# Shaping a minibinder against PrtN

The target is the pyocin activator protein PrtN, from Pseudomonadota.

Target sequence: MNTLFLLMAQYQKAAVSLNEISEEYLGMTPRRANELASANRLPLATFQLYSQKSPRMVHLSDLADWLDTQREAARKQWSKSQVS

Starting binder sequence: SEEEEKEEKKNLLAHLKHVIKAANEFSAYMKEMIKVTDPEDAASKKEFKIVTIVYKVLLKEMKELDELVGYGAKKDMKKLEKTFKKFEKKYGN

All structures and binding outcomes here are computed predictions, with no laboratory measurement of affinity behind them.

## Contacts along two binder helices

The first mutant carries E61→Y, in the binder's second helix. E61 lies against the target's K13 and A14 and makes a hydrogen bond to the A14 backbone. Following this swap, the binder is predicted to bind less tightly than the baseline, meaning the best design so far. Y61 still touches both residues, and the binder's H15 gains contact with the target's F47, but the hydrogen bond is gone. That bond, and perhaps a negative charge near K13, seems worth more than an aromatic ring here.

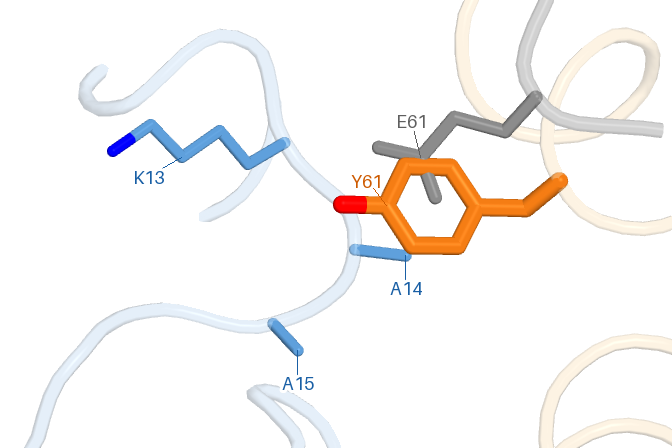
E61→Y beside the target's K13, A14 and A15, with the old side chain in gray, the new one in orange and target residues in blue. These views use one predicted model apiece and draw its polar contacts as dashes; the text counts only contacts that most of the models share.

E25→K reverses a charge in the binder's first helix, where E25 only grazes the target's L4 and F5. The swap leaves the predicted hold on the target about as it was. K25 brushes F5, and the binder's H18 picks up a hydrogen bond to the target's H59. Position 25 is probably too peripheral for its charge to matter much, and the baseline stays.

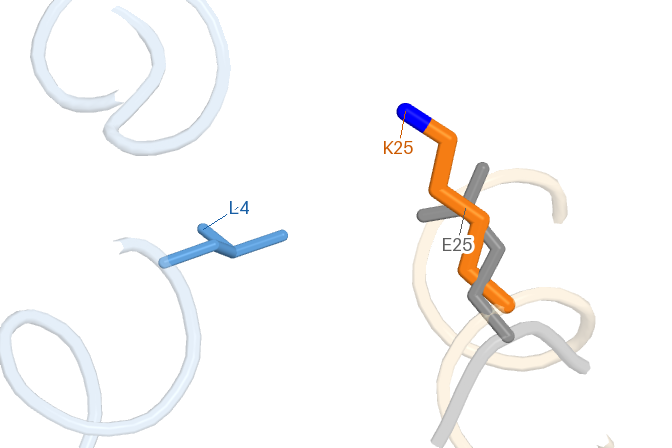
E25→K near the target's L4.

H15→Y, also in the first helix, replaces a histidine that rests on the target's L49 and H59. The modeled complex suggests that this swap tightens binding. Y15 keeps both partners, adds contact with the target's A15 and forms a hydrogen bond to its backbone. Tyrosine probably suits the site because its ring covers nonpolar surface while its hydroxyl reaches a main-chain group that histidine does not. This mutant becomes the baseline.

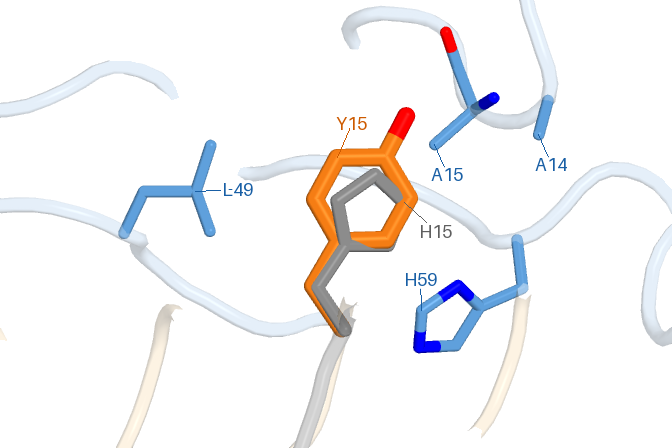
H15→Y among the target's A14, A15, L49 and H59.

V57→D puts a charge in the second helix, where valine sits against the target's Q12 and K13. With this swap, the binder is expected to bind far less tightly. D57 touches only Q12 and makes no salt bridge with K13. A likely cost is that the carboxylate sheds water on entering the interface and finds no partner in return.

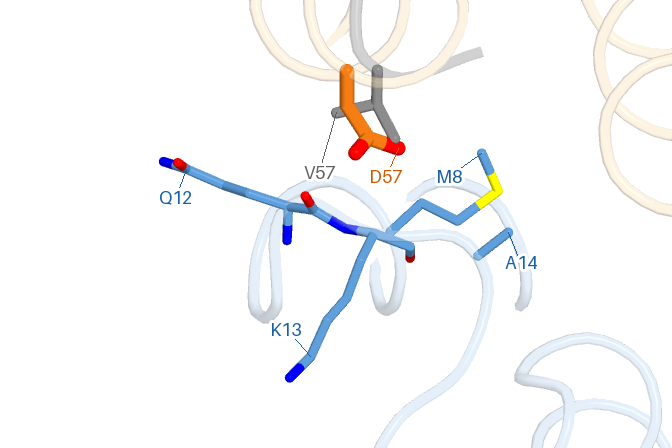
V57→D beside the target's M8, Q12, K13 and A14.

## The binder's first helix

Y29→F removes the hydroxyl from a binder ring that lies on the target's M1 and F5. The computed hold is essentially unchanged. F29 makes the same contacts, which suggests that the ring does the work at this position. The baseline keeps its tyrosine.

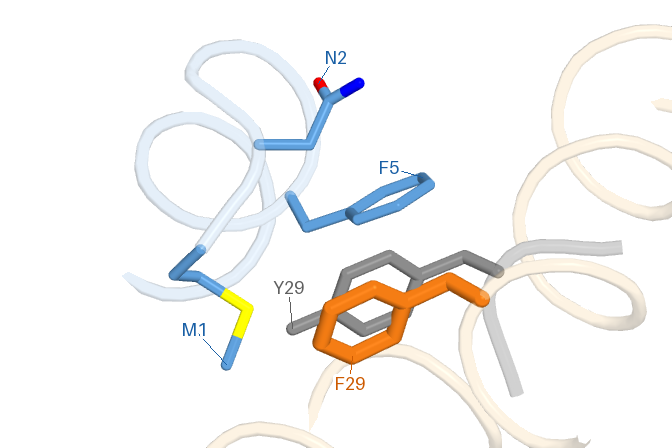
Y29→F next to the target's M1, N2 and F5.

N11→L exchanges an amide for a hydrocarbon of similar size. The binder's N11 touches the target's L49 and hydrogen-bonds to the backbone of Q48. The model indicates that this swap loosens binding greatly. L11 still meets L49 but cannot form the bond. It may also shield the Q48 backbone from water, leaving a polar group unsatisfied.

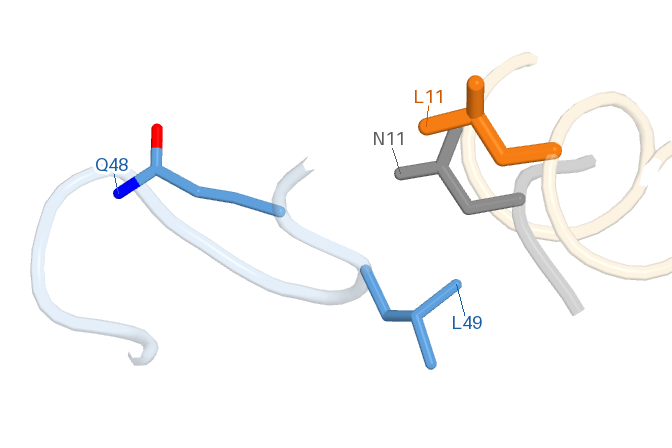
N11→L beside the target's Q48 and L49.

F26→Y adds a hydroxyl to the binder phenylalanine that presses on the target's F5. The resulting binder is predicted to bind much less tightly. Y26 still contacts F5, so the contacts alone do not explain the drop. Perhaps the hydroxyl is crowded, or buried without a partner.

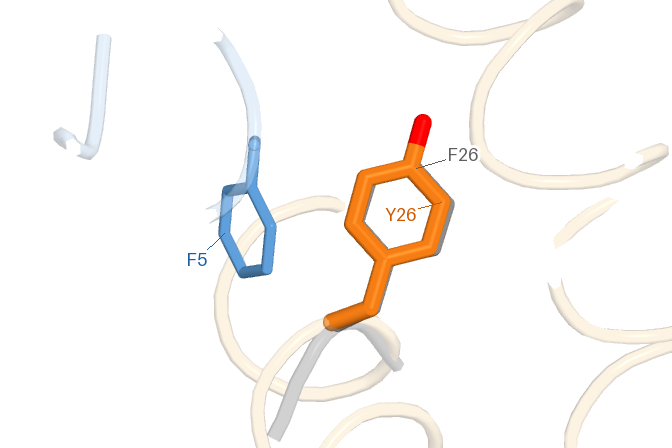
F26→Y against the target's F5.

F26→L replaces the same ring on the target's F5 with a smaller, branched side chain. This swap leaves the predicted hold tighter than the baseline's. L26 maintains the contact, and the binder's E25 now settles against F5 too. Taken with the tyrosine result, this suggests a snug nonpolar site where less bulk lets the helices fit together better. L26 is carried forward.

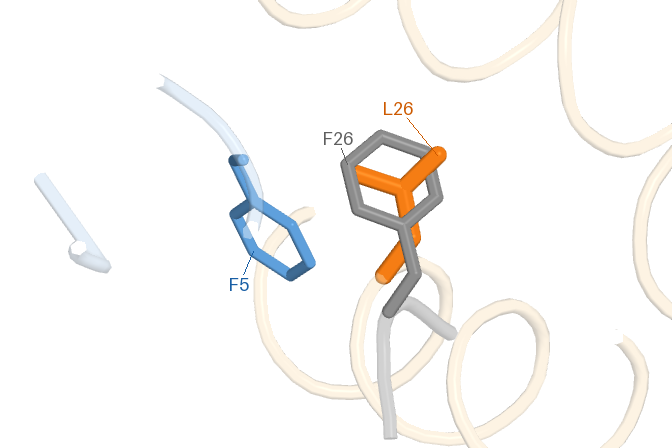
F26→L against the target's F5.

Y15→D replaces the binder tyrosine that now spans the target's A14, A15, L49 and H59 and bonds to the A15 backbone. The modeled complex points to looser binding. D15 touches only H59, to which it makes a hydrogen bond. This new bond apparently cannot make up for the lost backbone bond and the broad surface of the ring.

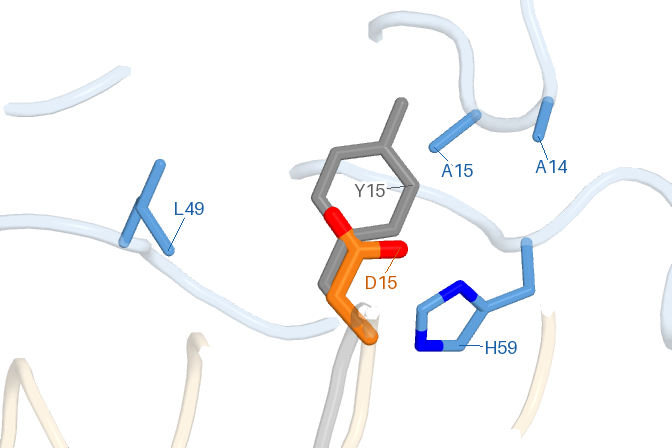
Y15→D among the target's A14, A15, L49 and H59.

## The binder's second helix

E47→Q neutralizes a binder glutamate that leans on the target's M1. After the swap, the binder is expected to bind about as tightly as the baseline. Q47 touches M1 as before, so the contact probably depends little on charge. E47 stays.

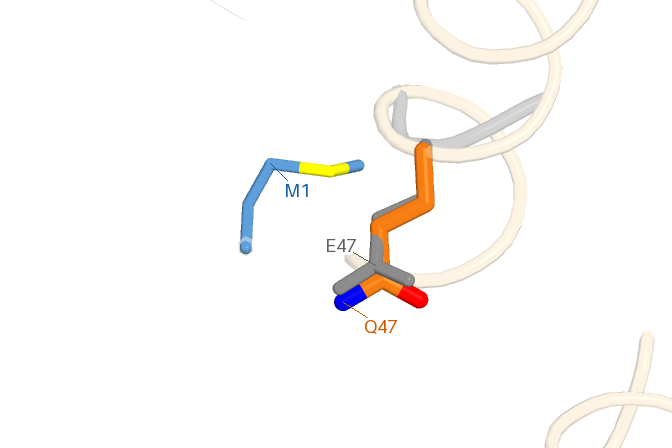
E47→Q next to the target's M1.

The double mutant E47→R/L58→F changes that glutamate on the target's M1 together with a leucine on the target's M8. The pair leaves the modeled hold roughly where it was. Each new residue keeps its predecessor's partner. Elsewhere, the binder's Y15, I50 and V57 gain contact with the target's F47, F5 and M8, respectively, while Y15 leaves A14 and E25 leaves F5. The interface seems to rearrange without net benefit, though opposing effects of the swaps could also cancel. Neither is kept.

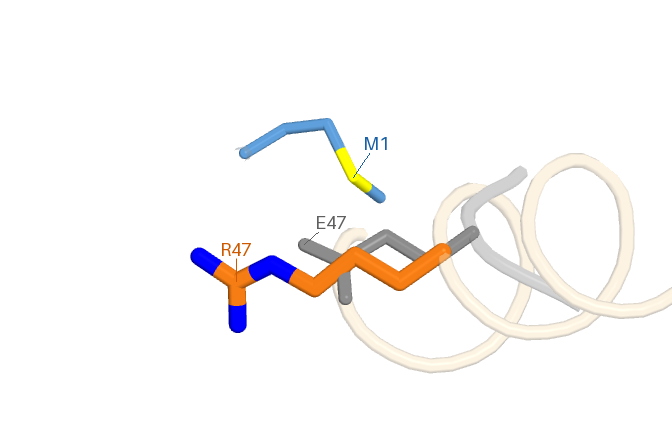
E47→R next to the target's M1.

V57→A trims the binder valine that meets the target's Q12 and K13. The computed complex suggests tighter binding. A57 touches only Q12, but new contacts appear elsewhere: the binder's Y15 bonds to the target's A14 backbone, A22 reaches M8, and I53 meets Q12. A small side chain may let the binder seat more closely, and alanine also favors helix formation. Both alanine and aspartate give up K13, so the earlier penalty more likely arises from aspartate's charge than from that lost contact. This mutant is the new baseline.

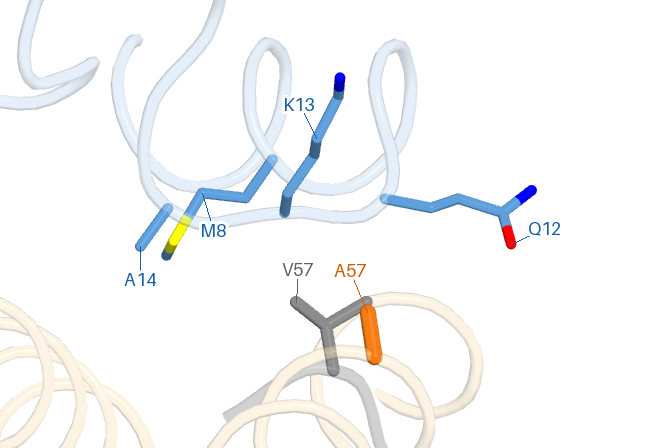
V57→A beside the target's M8, Q12, K13 and A14.

## Around the target's F5, M8 and H59

Y15→V/L26→A shrinks two residues of the binder's first helix. Y15 covers the target's A14, A15, L49 and H59, with backbone bonds to both alanines, and L26 rests on F5. Following these swaps, the binder is predicted to bind far less tightly. V15 reaches only F47 and H59 and forms no hydrogen bonds, while A26 still touches F5. The binder's E61 gains contact with the target's A14, but L12 loses Y50, A22 loses M8, and E25 loses F5. The loss of tyrosine's interactions is a plausible cause, although too little bulk at position 26 may contribute, and this mutant cannot separate the two.

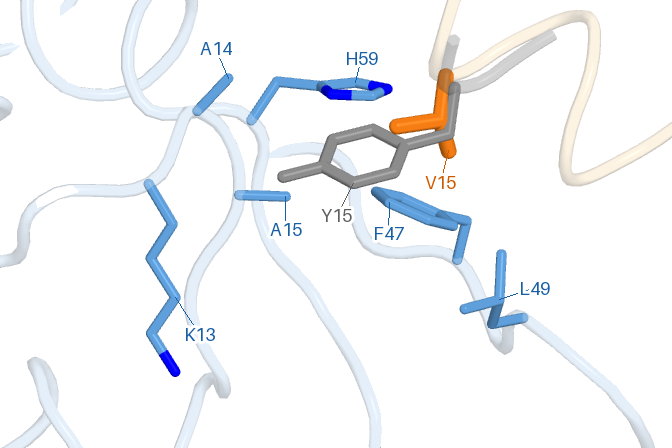
Y15→V among the target's K13, A14, A15, F47, L49 and H59.

I50→T places a smaller, more polar residue in the binder's second helix, where isoleucine touches the target's M1 and L6. The expected hold stays about the same. T50 keeps M1 and gives up L6, which implies that the L6 contact adds little. The baseline retains I50.

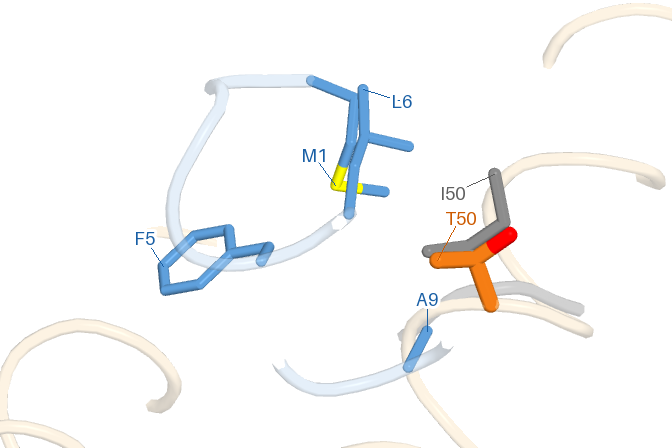
I50→T near the target's M1, F5, L6 and A9.

N11→Q/V54→A lengthens the binder amide that touches the target's L49 and bonds to the Q48 backbone, and shortens a valine nestled among the target's F5, M8 and A9. The model suggests that the pair loosens binding sharply. Q11 keeps L49 but misses the bond, and A54 reaches only M8. The binder also loses the bond from Y15 to the target's A14 and the contact from A22 to M8. The result echoes N11→L, which breaks the same Q48 bond, but thinner packing at position 54 could matter as well.

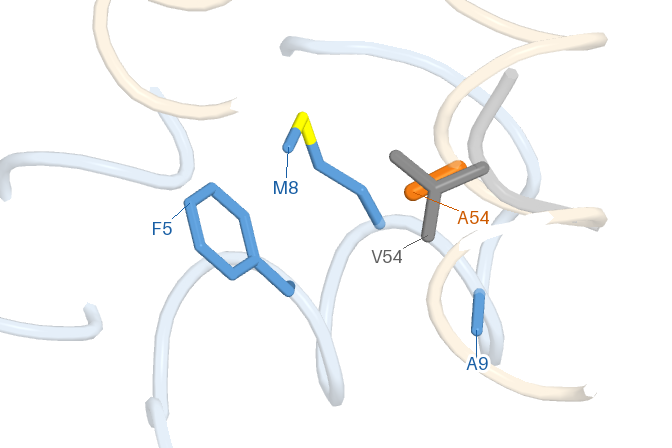
V54→A beside the target's F5, M8 and A9.

H18→S shortens a residue in the binder's first helix that lies against the target's H59 and hydrogen-bonds to it. With this swap, the binder is predicted to bind about as tightly as before. S18 scarcely reaches H59, while the binder's Y15 gains contact with the target's F47. The bond between the histidines may be worth little, or the new contact may offset its loss. H18 remains.

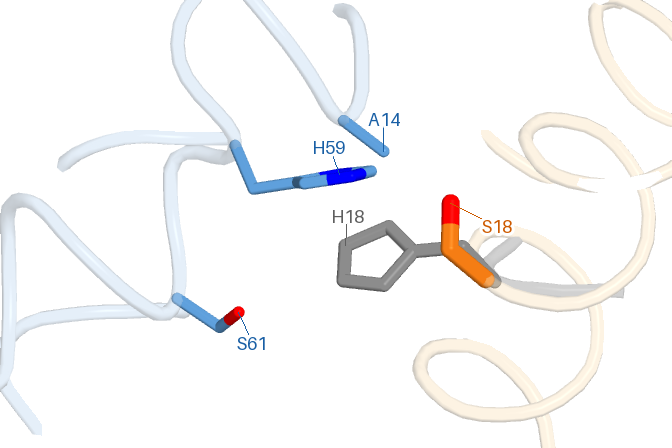
H18→S near the target's A14, H59 and S61.

A22→D/M33→K introduces two charges into the binder's first helix. A22 touches the target's M8, whereas M33 has no lasting contact with the target. Together the swaps leave the predicted hold tighter. D22 still meets M8, and K33 likewise makes no stable contact. The binder's Y15 gains the target's F47 but loses its bond to the A14 backbone. These contacts offer no clear explanation, and neither swap can be credited alone. Both are carried forward.

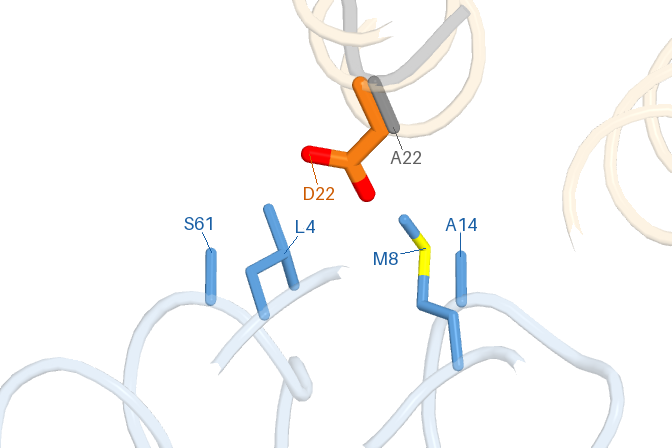
A22→D near the target's L4, M8, A14 and S61.

## The whole interface

That mutant is the best design overall, differing from the start by H15→Y/A22→D/F26→L/M33→K/V57→A. It is predicted to bind far more tightly than the starting binder, and its interface is modeled with confidence.

Final binder sequence: SEEEEKEEKKNLLAYLKHVIKDANELSAYMKEKIKVTDPEDAASKKEFKIVTIVYKALLKEMKELDELVGYGAKKDMKKLEKTFKKFEKKYGN

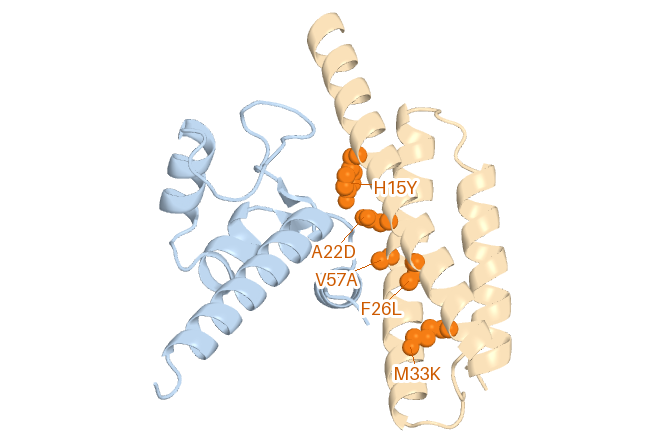
The final complex, with the target in pale blue, the binder in pale orange and the side chains that differ from the start as orange spheres.

## What PrtN wants from a binder

The predictions favor side chains that bond to the target's backbone: asparagine at binder position 11 for Q48, tyrosine at 15 for A15, and glutamate at 61 for A14. Every mutant that loses one of these bonds is predicted to bind more weakly. The tyrosine also supplies a broad surface against the target's F47, L49 and H59.

Along the target's N-terminal helix and the loop after it, the predictions favor a close fit over bulk. Leucine suits binder position 26, facing F5, and alanine suits 57, facing Q12. Valine at 54, among F5, M8 and A9, is prudent to keep, though it is never changed alone. D22 and K33 are favored as a pair, while positions 18, 25, 29, 47 and 50 tolerate the swaps tried.

The predictions argue against aspartate at binder position 15 or 57, tyrosine at 26 or 61, leucine at 11, and shrinking 15 and 26 together.